The target was Holliday junction branch migration complex subunit RuvA from Salinibacter ruber.

Target sequence: MIDYVSGTLVDKTTDSALVDVNGLGYRVHVPTSTYKRLPDTDEEVTLHTYHYLREDDESLYGFATKAERTVFETMTGVSRVGPKLALSALSAMTPTELRDHVMEGDKSRLTQISGVGTKTADRLIVELRDRLADLDVLEDTSPLSGGSDARAEARADALEALTELGLSKADAERSIRQVLRDNAGIQSADELVRRALKADQE

Starting antibody Fv, numbered sequentially along each chain: VH: QVQLQESGPGLVRPSQTLSLTCTVSGYSISSDYYWSWVRQPPGRGLEWIGYIYYSGSTTYNPSLKSRVTMLRDTSKNQFSLRLSSVTAADTAVYYCARDDYYYTSGDYYEPFDYWGQGSLVTVSS VL: DIQMTQSPSSLSASVGDRVTITCRASQSISSYLNWYQQKPGKAPKLLIYAASSLQSGVPSRFSGSGSGTDFTFTISSLQPEDIATYYCQQDYDTPLTFGQGTKVEIK

Computed backbone of the complex, before any changes:
Amino acid sequence: MIDYVSGTLVDKTTDSALVDVNGLGYRVHVPTSTYKRLPDTDEEVTLHTYHYLREDDESLYGFATKAERTVFETMTGVSRVGPKLALSALSAMTPTELRDHVMEGDKSRLTQISGVGTKTADRLIVELRDRLADLDVLEDTSPLSGGSDARAEARADALEALTELGLSKADAERSIRQVLRDNAGIQSADELVRRALKADQE
Amino acid sequence: QVQLQESGPGLVRPSQTLSLTCTVSGYSISSDYYWSWVRQPPGRGLEWIGYIYYSGSTTYNPSLKSRVTMLRDTSKNQFSLRLSSVTAADTAVYYCARDDYYYTSGDYYEPFDYWGQGSLVTVSS
Amino acid sequence: DIQMTQSPSSLSASVGDRVTITCRASQSISSYLNWYQQKPGKAPKLLIYAASSLQSGVPSRFSGSGSGTDFTFTISSLQPEDIATYYCQQDYDTPLTFGQGTKVEIK
Repeated sequence: MIDYVSGTLVDKTTDSALVDVNGLGYRVHVPTSTYKRLPDTDEEVTLHTYHYLREDDESLYGFATKAERTVFETMTGVSRVGPKLALSALSAMTPTELRDHVMEGDKSRLTQISGVGTKTADRLIVELRDRLADLDVLEDTSPLSGGSDARAEARADALEALTELGLSKADAERSIRQVLRDNAGIQSADELVRRALKADQE
Repeated sequence: QVQLQESGPGLVRPSQTLSLTCTVSGYSISSDYYWSWVRQPPGRGLEWIGYIYYSGSTTYNPSLKSRVTMLRDTSKNQFSLRLSSVTAADTAVYYCARDDYYYTSGDYYEPFDYWGQGSLVTVSS
Repeated sequence: DIQMTQSPSSLSASVGDRVTITCRASQSISSYLNWYQQKPGKAPKLLIYAASSLQSGVPSRFSGSGSGTDFTFTISSLQPEDIATYYCQQDYDTPLTFGQGTKVEIK
């Protein structure tokens, strides 16, 4: 079982990546969402992979995130849901969006998946509702706190903003941790960024 | 062997409710598939009325939706059609059928097609 | 609603002739197109699904092709037992809809 591939990106298309791992070229099928996150060719890349094996099919599927791979595994474990449908879904929407639409029974959003009509959308809702409900498809990296999603979102937004402003990810995380240690109640990304920039000057 | 059989009155008066039952043998209607009603006026084409998915959810033809109810009795392995306020235009052969879905992007599936023999329902005063 | 238009509405052909029936959808249905055969007094019988896939137990003289909006059903060599009405049906979106039918007769 190949759990990940890490190497030099030799080639990419909208649905595949060719990764050179010390002289072995792995052709990895990817959703469009992962393609958009691929670096330029000749740069390093790591993909979370799923080794799909059937009697008449052997393919390697790759994802930018573990959440995407988990959704792919969950979907392909459903009878009559194959890899191409699972890739189409991940190309059309994020794992969070897919879970929300399935839990809400939102057929109109699911029919935006390429090749999915109303009948297929009905099946996805019925077959996936319990399976996606039982999975934590989102990783919340915040410490255990009072359970505010707004605080977790503010941290993520602040981290993104600080890295866009030129801080390394490590420096941005350190600065945000320092600010939150001194001011645990902050729920505004703007306030986090302002205070983190001041903290970085030390 | 999967078999479907329609049953119900062959004559219904205008403005009354048409009621038909499909009895399924050889497969549980709660295990998989779509369970459909389709009708055909004499000498005319086929019209889809609606289906019940194996989970119990229903979808009806919008042209009939205000008059159609479909139900199932899983203990008898039956699904039924009720069509209210009938007119002579509702005279047709009524078929029940098992229906499958497929995804044409190269994923594996194996549809089956099973129809009942059909039941003529005449709406006449 | 997706309308399905068949052509011709009827045809007569000799045994051994190649018969072609066309079906046009009012919008793209990808390959979600089925073909049925119906003999008088009988329920329809599925012949072709997914535009081109032959149902189990159906003779190989029957075939289908097409995608999107334009579909073709072919009997390569008409046999006496092929006298029937043929229907296309889209399975892409509800309401599921049928073509008006093509009656095939032997000369």

Every structure and binding outcome described here was predicted by computation rather than measured.

## Step 1: Heavy T104E and Y108K

Relative to the starting template, heavy T104E and Y108K made an equivalent predicted binder. Neither CDR-H3 position had steadily touched the target. In a shifted pose, heavy E104 hydrogen-bonded to the backbone of target G82 and L85, and heavy K108 formed a salt bridge with target E55. Heavy Y54, Y101 and Y103 lost some packing, which may have offset those gains. The template stayed.

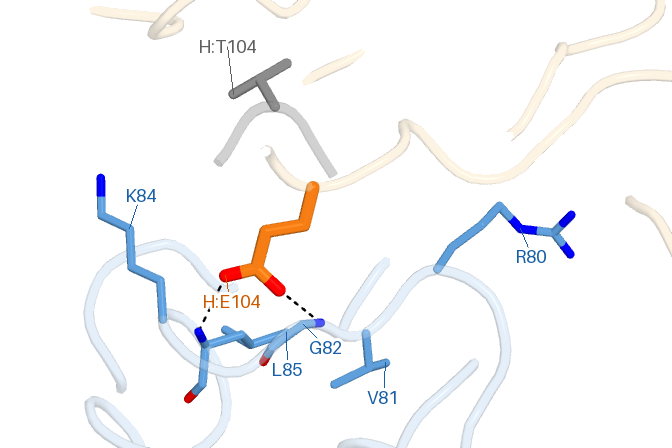
Heavy T104E beside target G82, K84 and L85 (blue), with the old side chain (gray) laid onto the pose of the new one (orange). Here and below, any dashes link polar atoms that lie close in one sampled model; the text counts only contacts that most of the models share.

## Step 2: Heavy T104P, Y108T and E110N

Predicted affinity after heavy T104P, Y108T and E110N was reduced. None of the original residues had held a steady contact, and the variant could not be placed reliably on the target, so the cause remained uncertain. Proline restricts the backbone and might have altered CDR-H3, but its effect was not isolated. All three substitutions were dropped.

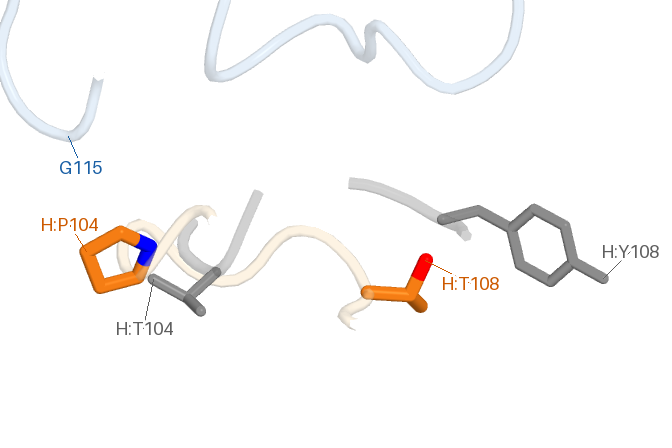
Heavy T104P and Y108T, shown with target G115.

## Step 3: Heavy Y114I and light D91S

Next to the template, the variant with heavy Y114I and light D91S was predicted to bind far better. Light D91, in CDR-L3, had formed a salt bridge with target K119, which serine only grazed. Heavy position 114, at the base of CDR-H3, made no steady contact with either side chain.

The pose shifted: heavy Y53 engaged target E127 and heavy Y103 met target R54, while heavy D32 lost its salt bridge to target R123. Giving up salt bridges may have allowed a better overall fit. This variant became the template.

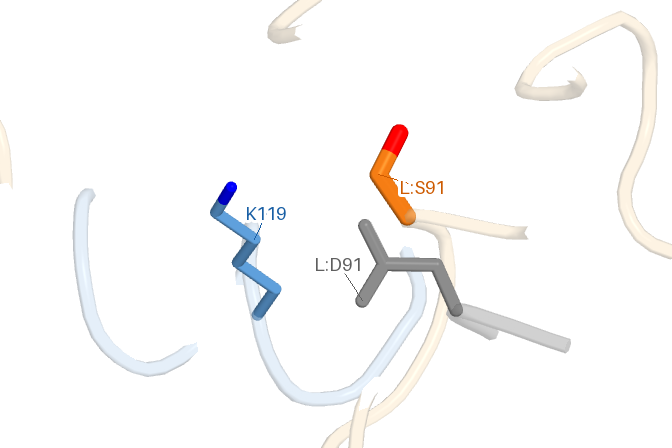
Light D91S, shown with target K119.

## Step 4: Heavy P111A

With heavy P111A in the binder, affinity was expected to hold steady. Neither proline nor alanine at this CDR-H3 position touched the target consistently, although heavy Y103 gained packing against target Y52. The loop apparently did not need the rigid proline ring. The template was kept.

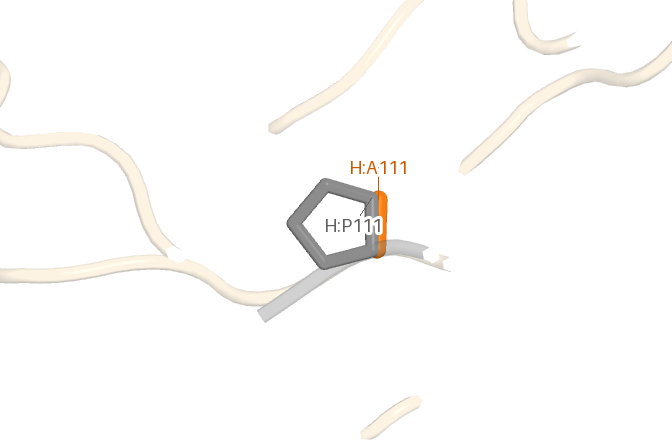
Heavy P111A, with no target residue close enough to draw.

## Step 5: Heavy I114Y

Relative to the template, the reversion heavy I114Y made a poorer predicted binder. The position still lacked direct contact, but light Y92 lost its backbone hydrogen bonds to target T118 and K119, and heavy D99 switched its salt bridge from target K119 to R80. This suggested that isoleucine had contributed to step 3 indirectly, perhaps by positioning the loops. Heavy I114 was retained.

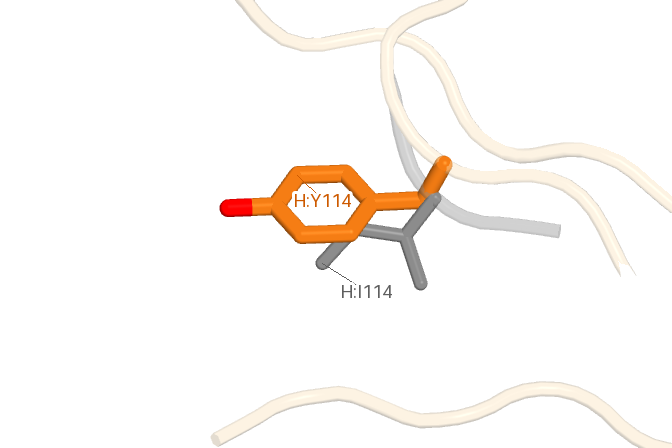
Heavy I114Y, with no target residue near enough to appear.

## Step 6: Heavy E110D and P111A, light S91H

Computed affinity after heavy E110D, heavy P111A and light S91H was slightly improved. Heavy E110 had by now formed salt bridges with target K119 and R123, and the shorter aspartate preserved them. Light H91, like serine, only brushed target K119, while light Y32 gained a hydrogen bond to the backbone of target G115.

Because heavy P111A had been neutral alone, the other substitutions seemed likelier contributors, though neither was isolated. All three entered the template.

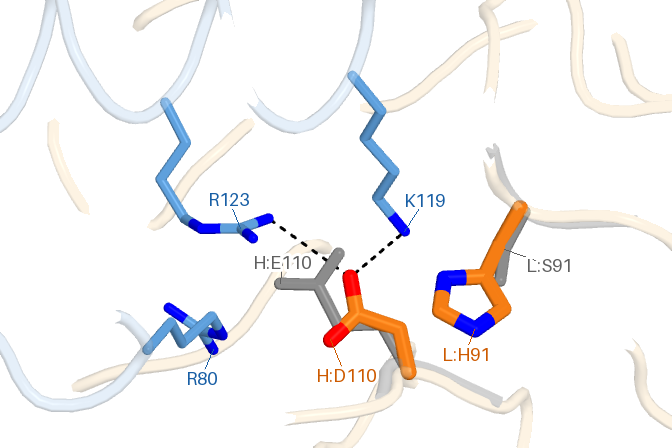
Heavy E110D and light S91H, shown with target R80, K119 and R123.

## Step 7: Heavy S55R and S105G

Next to the template, the variant with heavy S55R and S105G was modelled to bind equally well. Both serines had made only marginal contact. In CDR-H2, heavy R55 reached target V126 and paired with target E127, while the backbone of heavy G105 hydrogen-bonded to target K84. Heavy Y54, however, stopped packing against target E127. That loss, or the cost of ordering a flexible arginine, may have cancelled the benefit. Neither substitution was kept.

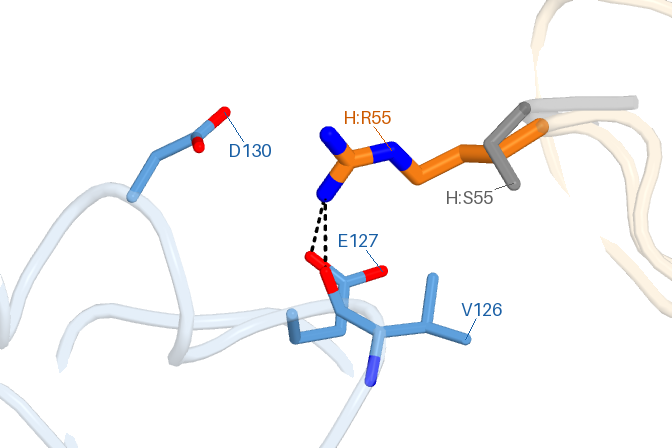
Heavy S55R, shown with target V126, E127 and D130.

## Step 8: Heavy D107N

With heavy D107N in place, affinity was predicted to stay level. Like aspartate, asparagine lay against target K84 and hydrogen-bonded to the backbone of target L85, suggesting that this CDR-H3 contact did not require a negative charge. Elsewhere, heavy D32 gained a hydrogen bond to target S79 and light Y32 lost its bond to target G115. The template was unchanged.

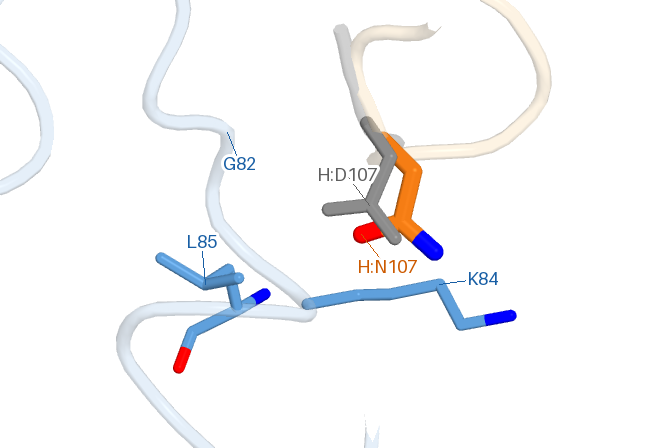
Heavy D107N, shown with target G82, K84 and L85.

## Step 9: Heavy D107N and light T94Y

Relative to the template, heavy D107N with light T94Y made a slightly better predicted binder. In CDR-L3, tyrosine gave up threonine's side-chain hydrogen bond to target T118 but kept the backbone one, and spread its packing from target K119 onto T118 and D122. Since heavy D107N alone had been neutral, the ring's broader coverage of this helix probably supplied the gain. Both substitutions were carried forward.

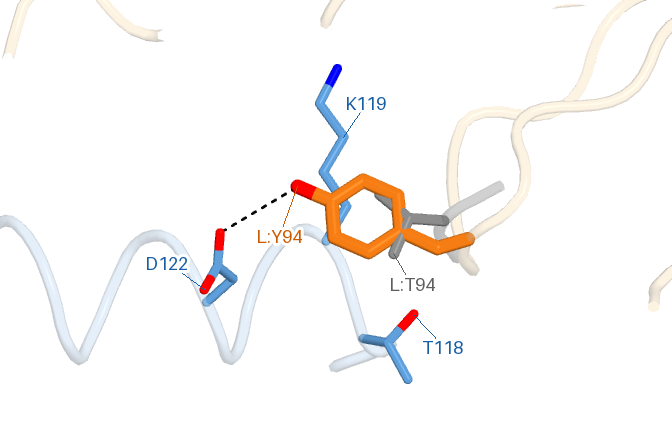
Light T94Y, shown with target T118, K119 and D122.

## Step 10: Heavy N107D, light Y32W and Y94T

Modelled affinity after heavy N107D, light Y32W and light Y94T was unchanged. The reversions undid step 9, removing the tyrosine's packing. In CDR-L1, tryptophan lost the hydrogen bond to target G115 and only skimmed the surface. Light H91 newly engaged target K119 and heavy Y53 regained packing against target R123, possibly compensating. The template stayed.

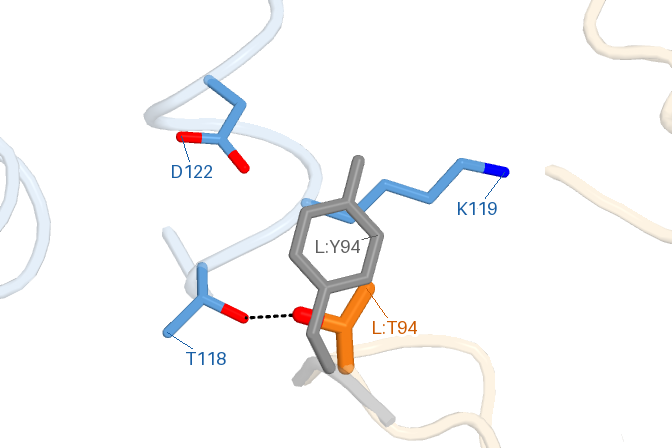
Light Y94T, shown with target T118, K119 and D122.

## Step 11: Light Y94Q

Next to the template, the light Y94Q variant was predicted to bind equally well. Glutamine kept the backbone hydrogen bond to target T118 and the packing against target K119, and its amide hydrogen-bonded to target D122. A polar contact could apparently stand in for some of the ring's packing. The template kept tyrosine.

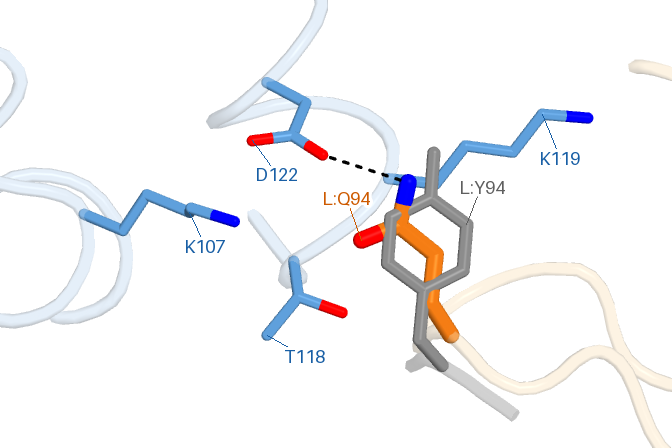
Light Y94Q, shown with target K107, T118, K119 and D122.

## Step 12: Heavy T59Y and N107D, light Y94T

With heavy T59Y, heavy N107D and light Y94T together, affinity was expected to fall slightly. Heavy T59, in CDR-H2, had hardly reached target D122, whereas tyrosine rested against target T118. Meanwhile, light position 94 lost its packing and backbone hydrogen bond, and heavy Y53 lost hold of target V126 and E127. Undoing step 9 could by itself explain a small decline, so heavy Y59 was not clearly responsible. The variant was set aside.

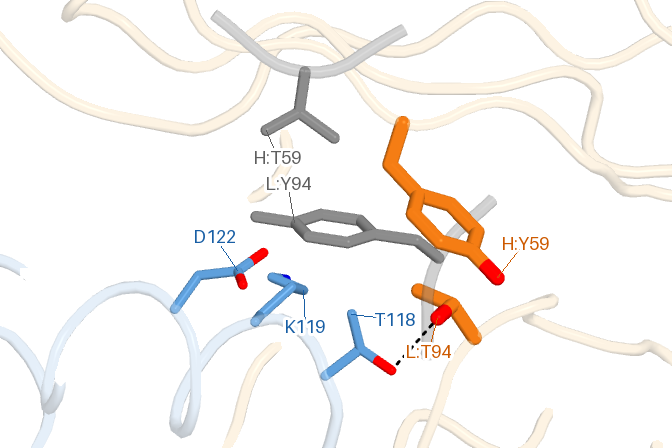
Light Y94T and heavy T59Y, shown with target T118, K119 and D122.

## Step 13: Heavy N107E and light Y94T

Relative to the template, heavy N107E with light Y94T made a poorer predicted binder. Glutamate still lay against target K84 but lacked the hydrogen bond to the target L85 backbone that both aspartate and asparagine had made. Light T94 again gave up the ring's packing. Threonine had cost little alongside heavy N107, judging from steps 8 and 9, so glutamate's extra length probably added to the loss. Neither substitution was adopted.

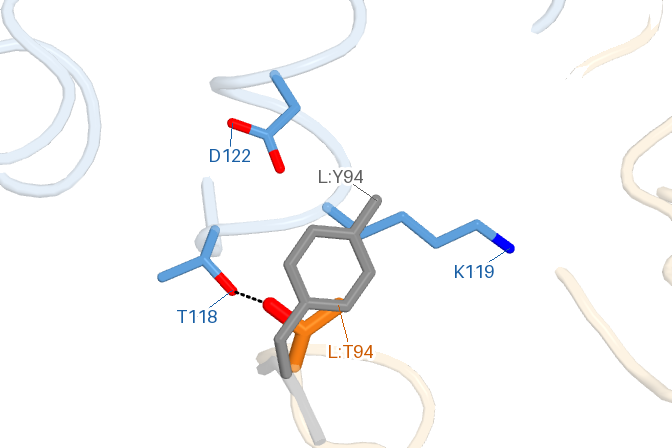
Light Y94T beside target T118, K119 and D122.

## Step 14: Heavy Y103L

Predicted affinity after heavy Y103L was reduced. This CDR-H3 tyrosine had nestled against target Y52, R54, D57 and P83 and hydrogen-bonded to target D57. Leucine made only glancing contact with target Y52 and D56, and the bonds from heavy Y108 to target R54 and from heavy D110 to target R80 also disappeared. Hydrophobicity alone seemed unable to replace a broad ring with a polar tip. Tyrosine was retained.

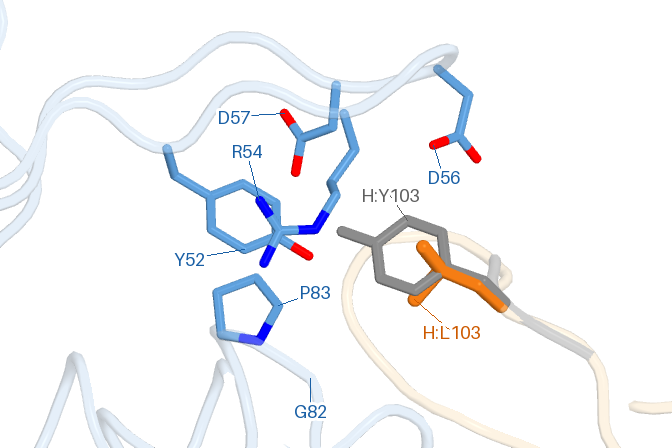
Heavy Y103L, shown with target Y52, R54, D56, D57 and P83.

## The resulting design and the target's preferences

The best design was the template from step 9, predicted to bind far better than the start. It carried heavy D107N, E110D, P111A and Y114I, with light D91H and T94Y.

Final sequences: VH: QVQLQESGPGLVRPSQTLSLTCTVSGYSISSDYYWSWVRQPPGRGLEWIGYIYYSGSTTYNPSLKSRVTMLRDTSKNQFSLRLSSVTAADTAVYYCARDDYYYTSGNYYDAFDIWGQGSLVTVSS VL: DIQMTQSPSSLSASVGDRVTITCRASQSISSYLNWYQQKPGKAPKLLIYAASSLQSGVPSRFSGSGSGTDFTFTISSLQPEDIATYYCQQHYDYPLTFGQGTKVEIK

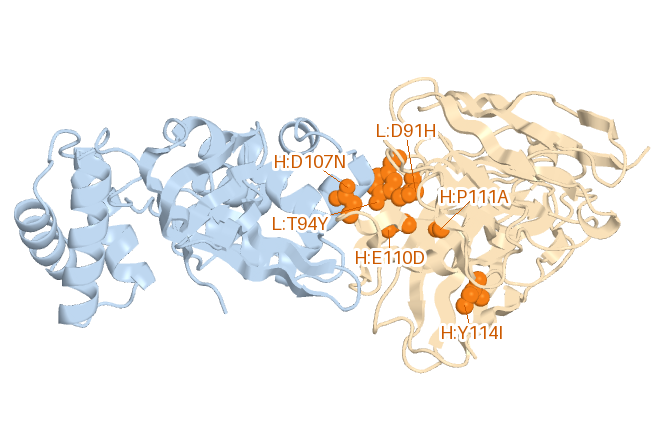
The whole final complex, with the target pale blue, the binder pale orange and side chains that differ from the start as orange spheres.

The predictions favored acidic CDR-H3 residues facing the target's basic patch: heavy D110 paired with target R80, K119 and R123, and heavy D99 with target K119. Tyrosines carried much of the remaining interface. Heavy Y103 covered the target strands around Y52 and D57, heavy Y34, Y101 and Y108 met target R80, heavy Y53 and Y54 held target E127, and light Y92 lay along target G115 to K119.

They also favored a short hydrogen-bonding residue, aspartate or asparagine, at heavy 107, tyrosine or glutamine at light 94, and isoleucine over tyrosine at heavy 114 despite its lack of contact. Light 91 did not need to be acidic. The changes to avoid for predicted affinity were leucine at heavy 103, probably glutamate at heavy 107, and the combination of heavy T104P, Y108T and E110N. Added salt bridges brought no predicted gain when existing packing was lost alongside them.